The starting design is a 76-residue minibinder that lays its strands and loops against a mostly helical patch of its target, alpha-ribazole phosphatase from Enterobacteriaceae.

Starting design: MREFRLPVPEAKRAVEELLRRYGGDEDVSVVYARKRKGSDSPSYEIKKLFPGDSLPDLDPDEYDVRVYNFNLEEYR

Target: MRLWLVRHGQTEANTRQLFCGKSESPLTPTGIGQACVVANLLRNVPFDHVLMSERERARHTTQLILQPHHPQPRTSALLNEMDFGAWEMQHHSTLIEQDKQYQAWCADWQHVTPPEGESFAHFTERVAKLALAARSLQADNLLLVSHQGVISQLLAQLLNMPPAAMWHFAIEQGTWSRIDLKGDYATLRYLNNHGNSTHND

Here is the predicted structure of the unmutated complex.
Amino acid sequence: MRLWLVRHGQTEANTRQLFCGKSESPLTPTGIGQACVVANLLRNVPFDHVLMSERERARHTTQLILQPHHPQPRTSALLNEMDFGAWEMQHHSTLIEQDKQYQAWCADWQHVTPPEGESFAHFTERVAKLALAARSLQADNLLLVSHQGVISQLLAQLLNMPPAAMWHFAIEQGTWSRIDLKGDYATLRYLNNHGNSTHND
Amino acid sequence: MREFRLPVPEAKRAVEELLRRYGGDEDVSVVYARKRKGSDSPSYEIKKLFPGDSLPDLDPDEYDVRVYNFNLEEYR
Repeated sequence: MRLWLVRHGQTEANTRQLFCGKSESPLTPTGIGQACVVANLLRNVPFDHVLMSERERARHTTQLILQPHHPQPRTSALLNEMDFGAWEMQHHSTLIEQDKQYQAWCADWQHVTPPEGESFAHFTERVAKLALAARSLQADNLLLVSHQGVISQLLAQLLNMPPAAMWHFAIEQGTWSRIDLKGDYATLRYLNNHGNSTHND
Repeated sequence: MREFRLPVPEAKRAVEELLRRYGGDEDVSVVYARKRKGSDSPSYEIKKLFPGDSLPDLDPDEYDVRVYNFNLEEYR
């Protein structure tokens, strides 16, 4: 199975460097253009299934990517970004100066939970469910449209890495990544591909 | 990328002209976005357009519309 991974296009929250998990933020004109670039790059991929986050930014990115011959997309809550709770729509520079819980999180991000947010343990557990769900679909080509945290964590888990290893994967907007699954074995084929330099692989 | 903030009748004409001129070019995307006037939502509804598509008949007093024309060749 080829698992195609796309991060949603740039949003207004991204341009302001705000935490944005559960909160909705619209695509910028740049984010629309990024989705259109990915649409061009993936136009001839025969997707069997398309899954997307419930967030509008993922839905809009998916709508811009898909061609008329591609299947109807389905939402999954397993693809949603981490819920940052009380830190949603706030900037790191404000939080680091004013929020002691945030300071504690910076020192121990795996064990400190954003107030009213999602624990890292809960986040890693639902991404594990996403990995199982993707393997169970028995697709040749599966597209996932999601977020930086989900994609990077999914890659770490599929490669049998510790959950904290997710930060070794930079997940860029306006690109596609692909991990190939064969039984219990996974091969990261492409990370942040910007073009068709790979010619029909 | 070109962004056009037009009244609905003018946006409809712009879309028709863009699709007529560029609709067969795989490197060109025509996108529209709409938002109900006075909505609290920060989000627009967004749709990529293909040859033969047209804008829906929107009430120009109820909706703001934006049209985008993206050319991938400008990014190569």

The binder's V31 and I46 meet target I32 and L64, its M1 and Y68 rest against target P29 and I32, and its F70 covers target G33, C36 and V37. Salt bridges join binder E26 to target R43 and binder E45 to target R59. All structures and binding outcomes here are computational estimates, and none has been measured.

## Variant 1: D53E/L72A

What happens when D53E/L72A alters two binder loop positions? Predicted affinity increases, making this the running best. The smaller A72 still touches target N40, while position 53 has no steady target contact before or after. Binder I46 gains target L27, though binder V31 loses target I32, among other shifts. Leucine's bulk seems unnecessary at 72, but neither edit can be credited alone.

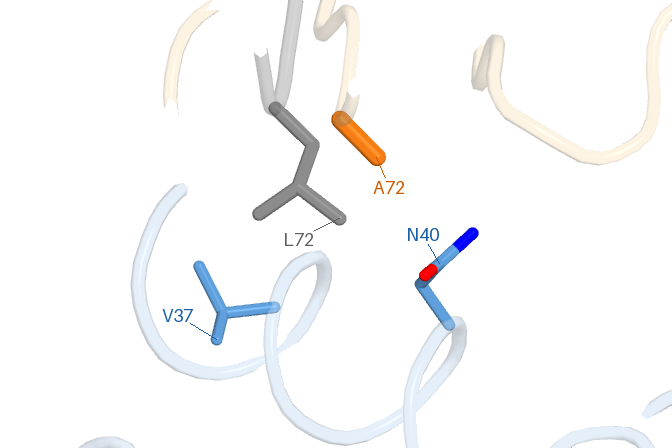
L72A is shown beside target V37 and N40, with the old side chain gray, the new one orange and target residues blue. Only one of the repeated predictions is pictured each time, with dashes for its possible hydrogen bonds; a bond that most other predictions lack is treated as absent in the text.

## Variant 2: R21E/S43D

How does the binder take the added negative charge of R21E/S43D? Computed binding goes up, and both edits carry forward. Binder S43 hydrogen-bonds to target E56, whereas D43 has no steady partner, and neither residue at helix position 21 engages the target. The contacts do not explain the gain.

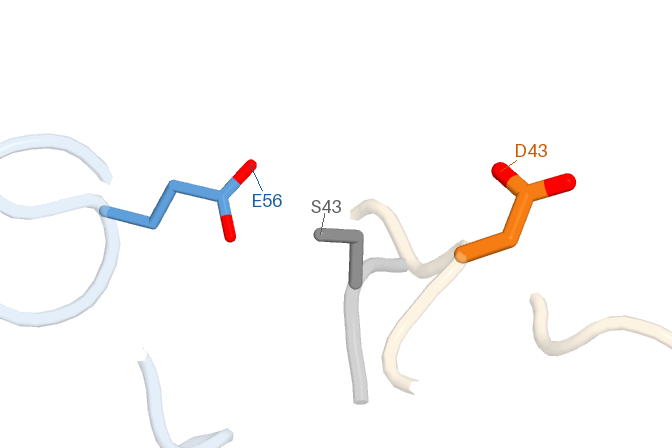
S43D is shown with target E56.

## Variant 3: D27E/F70S

What does D27E/F70S do by lengthening a loop acid and shrinking a strand residue? Predicted affinity decreases sharply, and the binder can no longer be placed reliably. In the running best, D27 hydrogen-bonds to target N40 and F70 covers target C36 and V37. Serine probably leaves that nonpolar patch exposed, though the longer acid may also contribute.

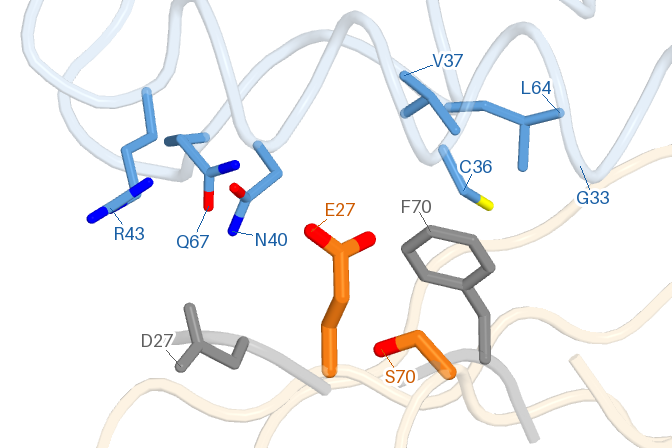
F70S and D27E are overlaid on the earlier pose, near target C36, V37 and N40.

## Variant 4: A14L/K35R

Does A14L/K35R matter, when neither original residue has a steady target contact? The predicted effect is positive, and this becomes the running best. Binder L14, in the helix, still has no partner, but R35 on the second strand forms a salt bridge with target E12. Arginine's reach and broad charged tip plausibly help, although the edits are not tested separately.

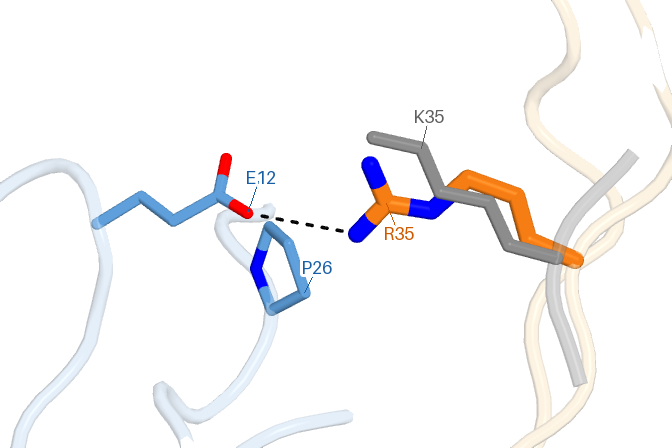
K35R is shown with target E12 and P26.

## Variant 5: K48M/F70E

What follows when K48M/F70E removes one charge and introduces another? The pair is computed to be strongly unfavorable, with no dependable binding position. Binder K48, on the third strand, normally lies against target L64 and hydrogen-bonds to the backbone of target L64 and L66. Methionine's side chain cannot donate those bonds, and binder E70 would bring charge to a nonpolar patch. Either could be responsible.

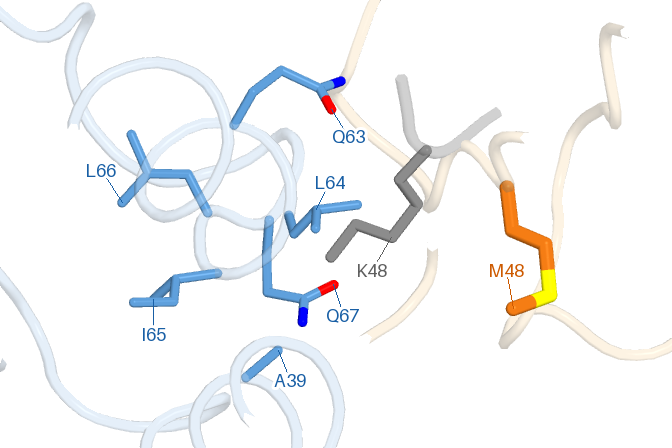
K48M is overlaid on the earlier pose, beside target Q63, L64 and L66.

## Variant 6: E3L/K48N

How does E3L/K48N fare, keeping binder position 48 polar? Computed binding goes down steeply, and the placement becomes uncertain. Binder E3 only grazes target P29, so suspicion falls more on N48, which may be too short to reach the target backbone as lysine does.

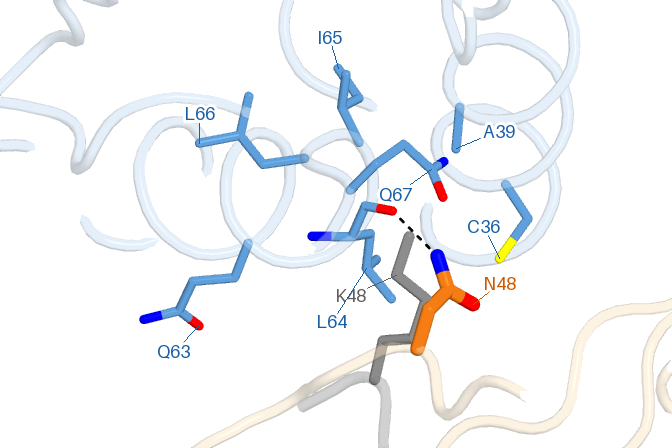
K48N is shown with target Q63, L64 and L66.

## Variant 7: D27Y/K47L

What if D27Y/K47L trades two charges for more hydrophobic side chains? The predicted effect is strongly negative, and no clear pose emerges. In the running best, D27 hydrogen-bonds to target N40 and K47 leans against target Q63. Both partners are polar amides, which may suit the original residues better.

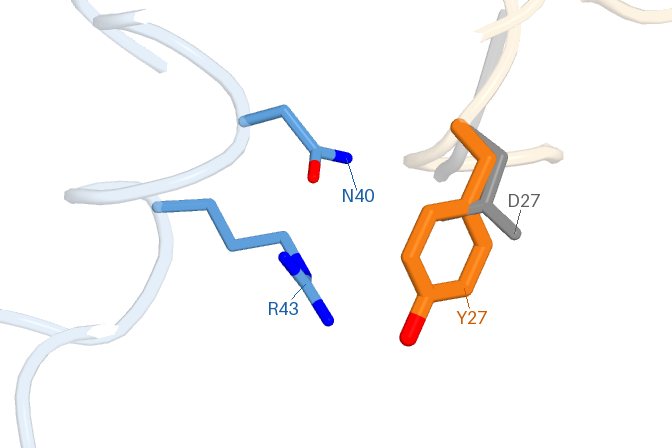
D27Y is overlaid on the earlier pose, near target N40 and R43.

## Variant 8: F50D/F70Y

What comes of replacing two binder phenylalanines through F50D/F70Y? There is a large decrease in predicted affinity. D50 gives up the loop's contact with target P68, while Y70 keeps target C36 and V37. Elsewhere, binder E26 loses its backbone hydrogen bond to target N40, and binder Y75 leaves target V37. The missing ring or the added hydroxyl could be the cause.

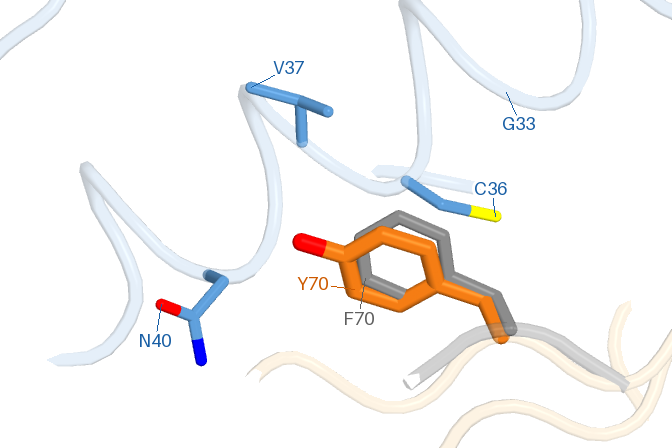
F70Y is shown with target G33, C36, V37 and N40.

## Variant 9: R35V/K48V

Valine generally suits strands, so how does R35V/K48V perform? Computed binding drops a long way, leaving the binder without a trustworthy placement. Valine can reproduce neither binder R35's salt bridge with target E12 nor binder K48's side-chain bonds to the target backbone. Those losses likely outweigh any benefit to the strands.

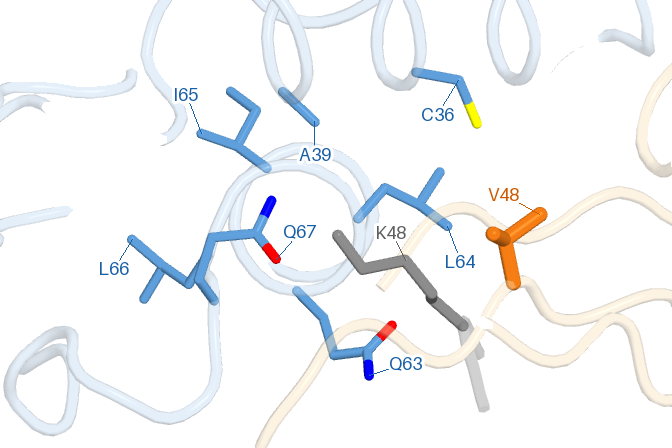
K48V is overlaid on the earlier pose, beside target Q63, L64 and L66.

## Variant 10: E3M/K47Y

What does E3M/K47Y bring to the first and third strands? It is computed to be highly unfavorable. Binder M3 loses a faint touch on target P29, and binder Y47 loses the contact with target Q63. The binder's R35 also parts from target E12, while its D43 approaches the like-charged target E56, so some of the cost may be indirect.

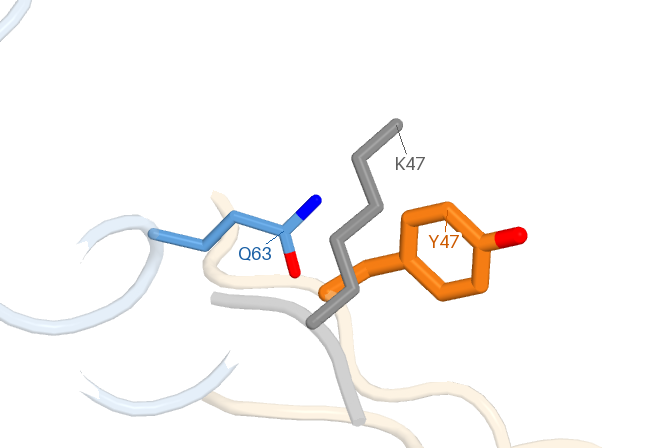
K47Y is shown with target Q63.

## Variant 11: K48I/F50L

How do the branched hydrophobic side chains of K48I/F50L suit the target? Predicted affinity falls greatly, and the pose is unresolved. Binder I48 might still meet target L64, but lacks lysine's hydrogen-bonding tip. Binder L50 lacks the flat ring that rests on target P68. Both losses could matter.

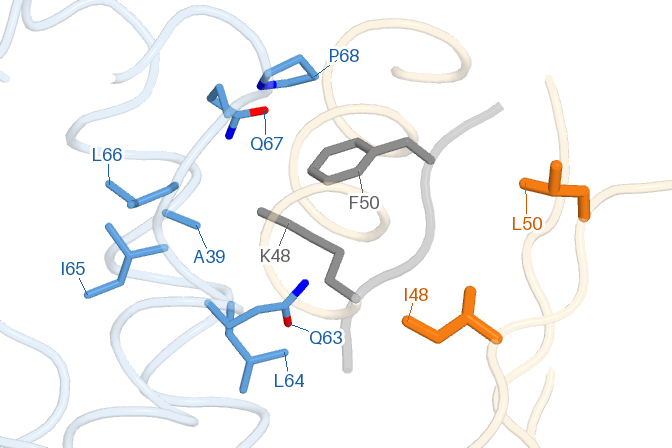
K48I and F50L are overlaid on the earlier pose, near target L64, L66 and P68.

## Variant 12: I46L/F70Y

Does a pair as conservative as I46L/F70Y make a difference? Its predicted effect is large and negative. Binder L46 retains target I32, H60 and L64 but loses target L27, while binder Y70 retains target C36 and V37. The binder's E45 loses its salt bridge to target R59, and its Y75 again leaves target V37. Exact side-chain shape appears to matter at one or both edited positions.

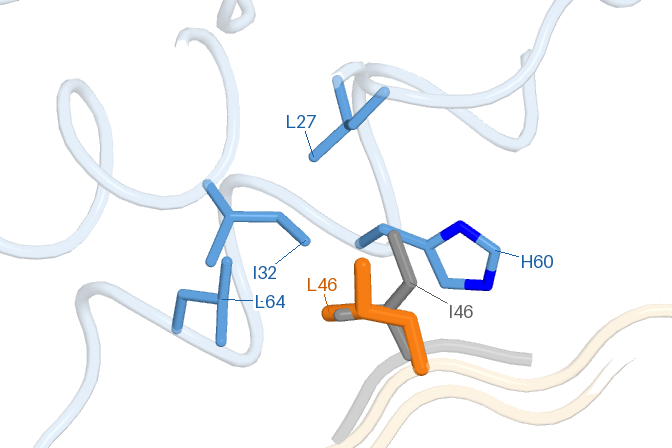
I46L is shown among target L27, I32, H60 and L64.

## Variant 13: K47F/F70Y

And what about the two aromatic edits of K47F/F70Y? Computed binding goes down markedly, and the pose shifts. Binder F47 loses target Q63, binder Y70 exchanges target V37 for N40, and binder M1 leaves target P29 and I32. F70Y now features in three unfavorable variants, which casts doubt on the hydroxyl without isolating it.

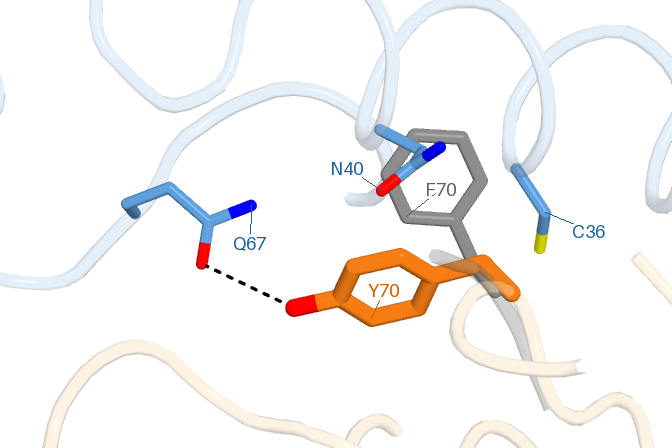
F70Y is shown near target C36, N40 and Q67, with the old binder laid onto the new pose.

## Variant 14: E26D/Y68A

What results from trimming two side chains with E26D/Y68A? Predicted affinity decreases heavily, and no reliable arrangement is found. Binder E26 normally pairs with target R43, and binder Y68 covers target P29 and I32. Aspartate may fall short of the arginine, and alanine probably cannot replace the ring's packing.

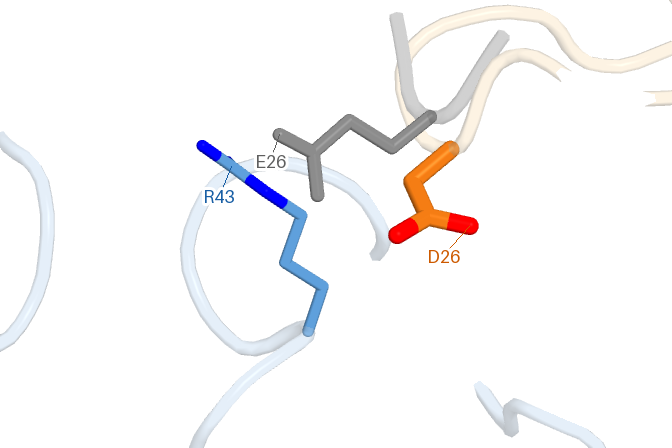
E26D is overlaid on the earlier pose, beside target R43.

## Variant 15: E45D/K48M

How does the third strand respond to E45D/K48M? The combination is computed to be very unfavorable, with the binder's position left in doubt. Binder E45 forms a salt bridge with target R59 and a hydrogen bond with target H60, which a shorter acid may miss. Binder M48 again removes lysine's bonds to the target backbone, so the blame cannot be divided.

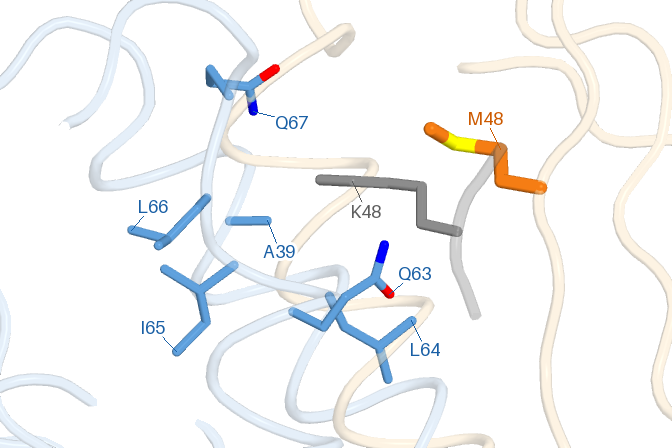
K48M is overlaid on the earlier pose, near target Q63, L64 and L66.

## What this target wants

The best design overall is variant 4, which carries A14L/R21E/K35R/S43D/D53E/L72A. It has a confidently modelled interface and is predicted to bind far better than the start.

Final design: MREFRLPVPEAKRLVEELLREYGGDEDVSVVYARRRKGSDSPDYEIKKLFPGESLPDLDPDEYDVRVYNFNAEEYR

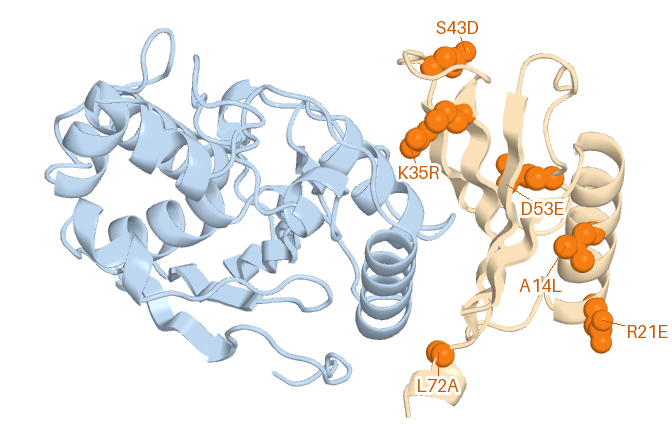
The whole final complex is shown with the target pale blue, the binder pale orange and side chains that differ from the start as orange spheres.

The predictions favor a closely fitted hydrophobic center. That means branched binder residues V31 and I46 against target I32 and L64, and rings at binder Y68, F70 and F50 over target P29 and I32, C36 and V37, and P68, respectively. A small residue suffices at binder position 72.

Around that center, they favor long charged side chains. The binder's E26, R35 and E45 pair with target R43, E12 and R59, and its K48 reaches the backbone of target L64 and L66. Binder D27 and K47 meet the target amides N40 and Q63.

The predictions argue against replacing binder K47 with hydrophobic residues, removing K48's charged tip, making position 70 more polar, or shortening the interface acids and stripping its rings. Because the edits always come in pairs, each preference is an inference, best supported at binder K48 and F70, where every replacement tried accompanies a large fall in predicted affinity.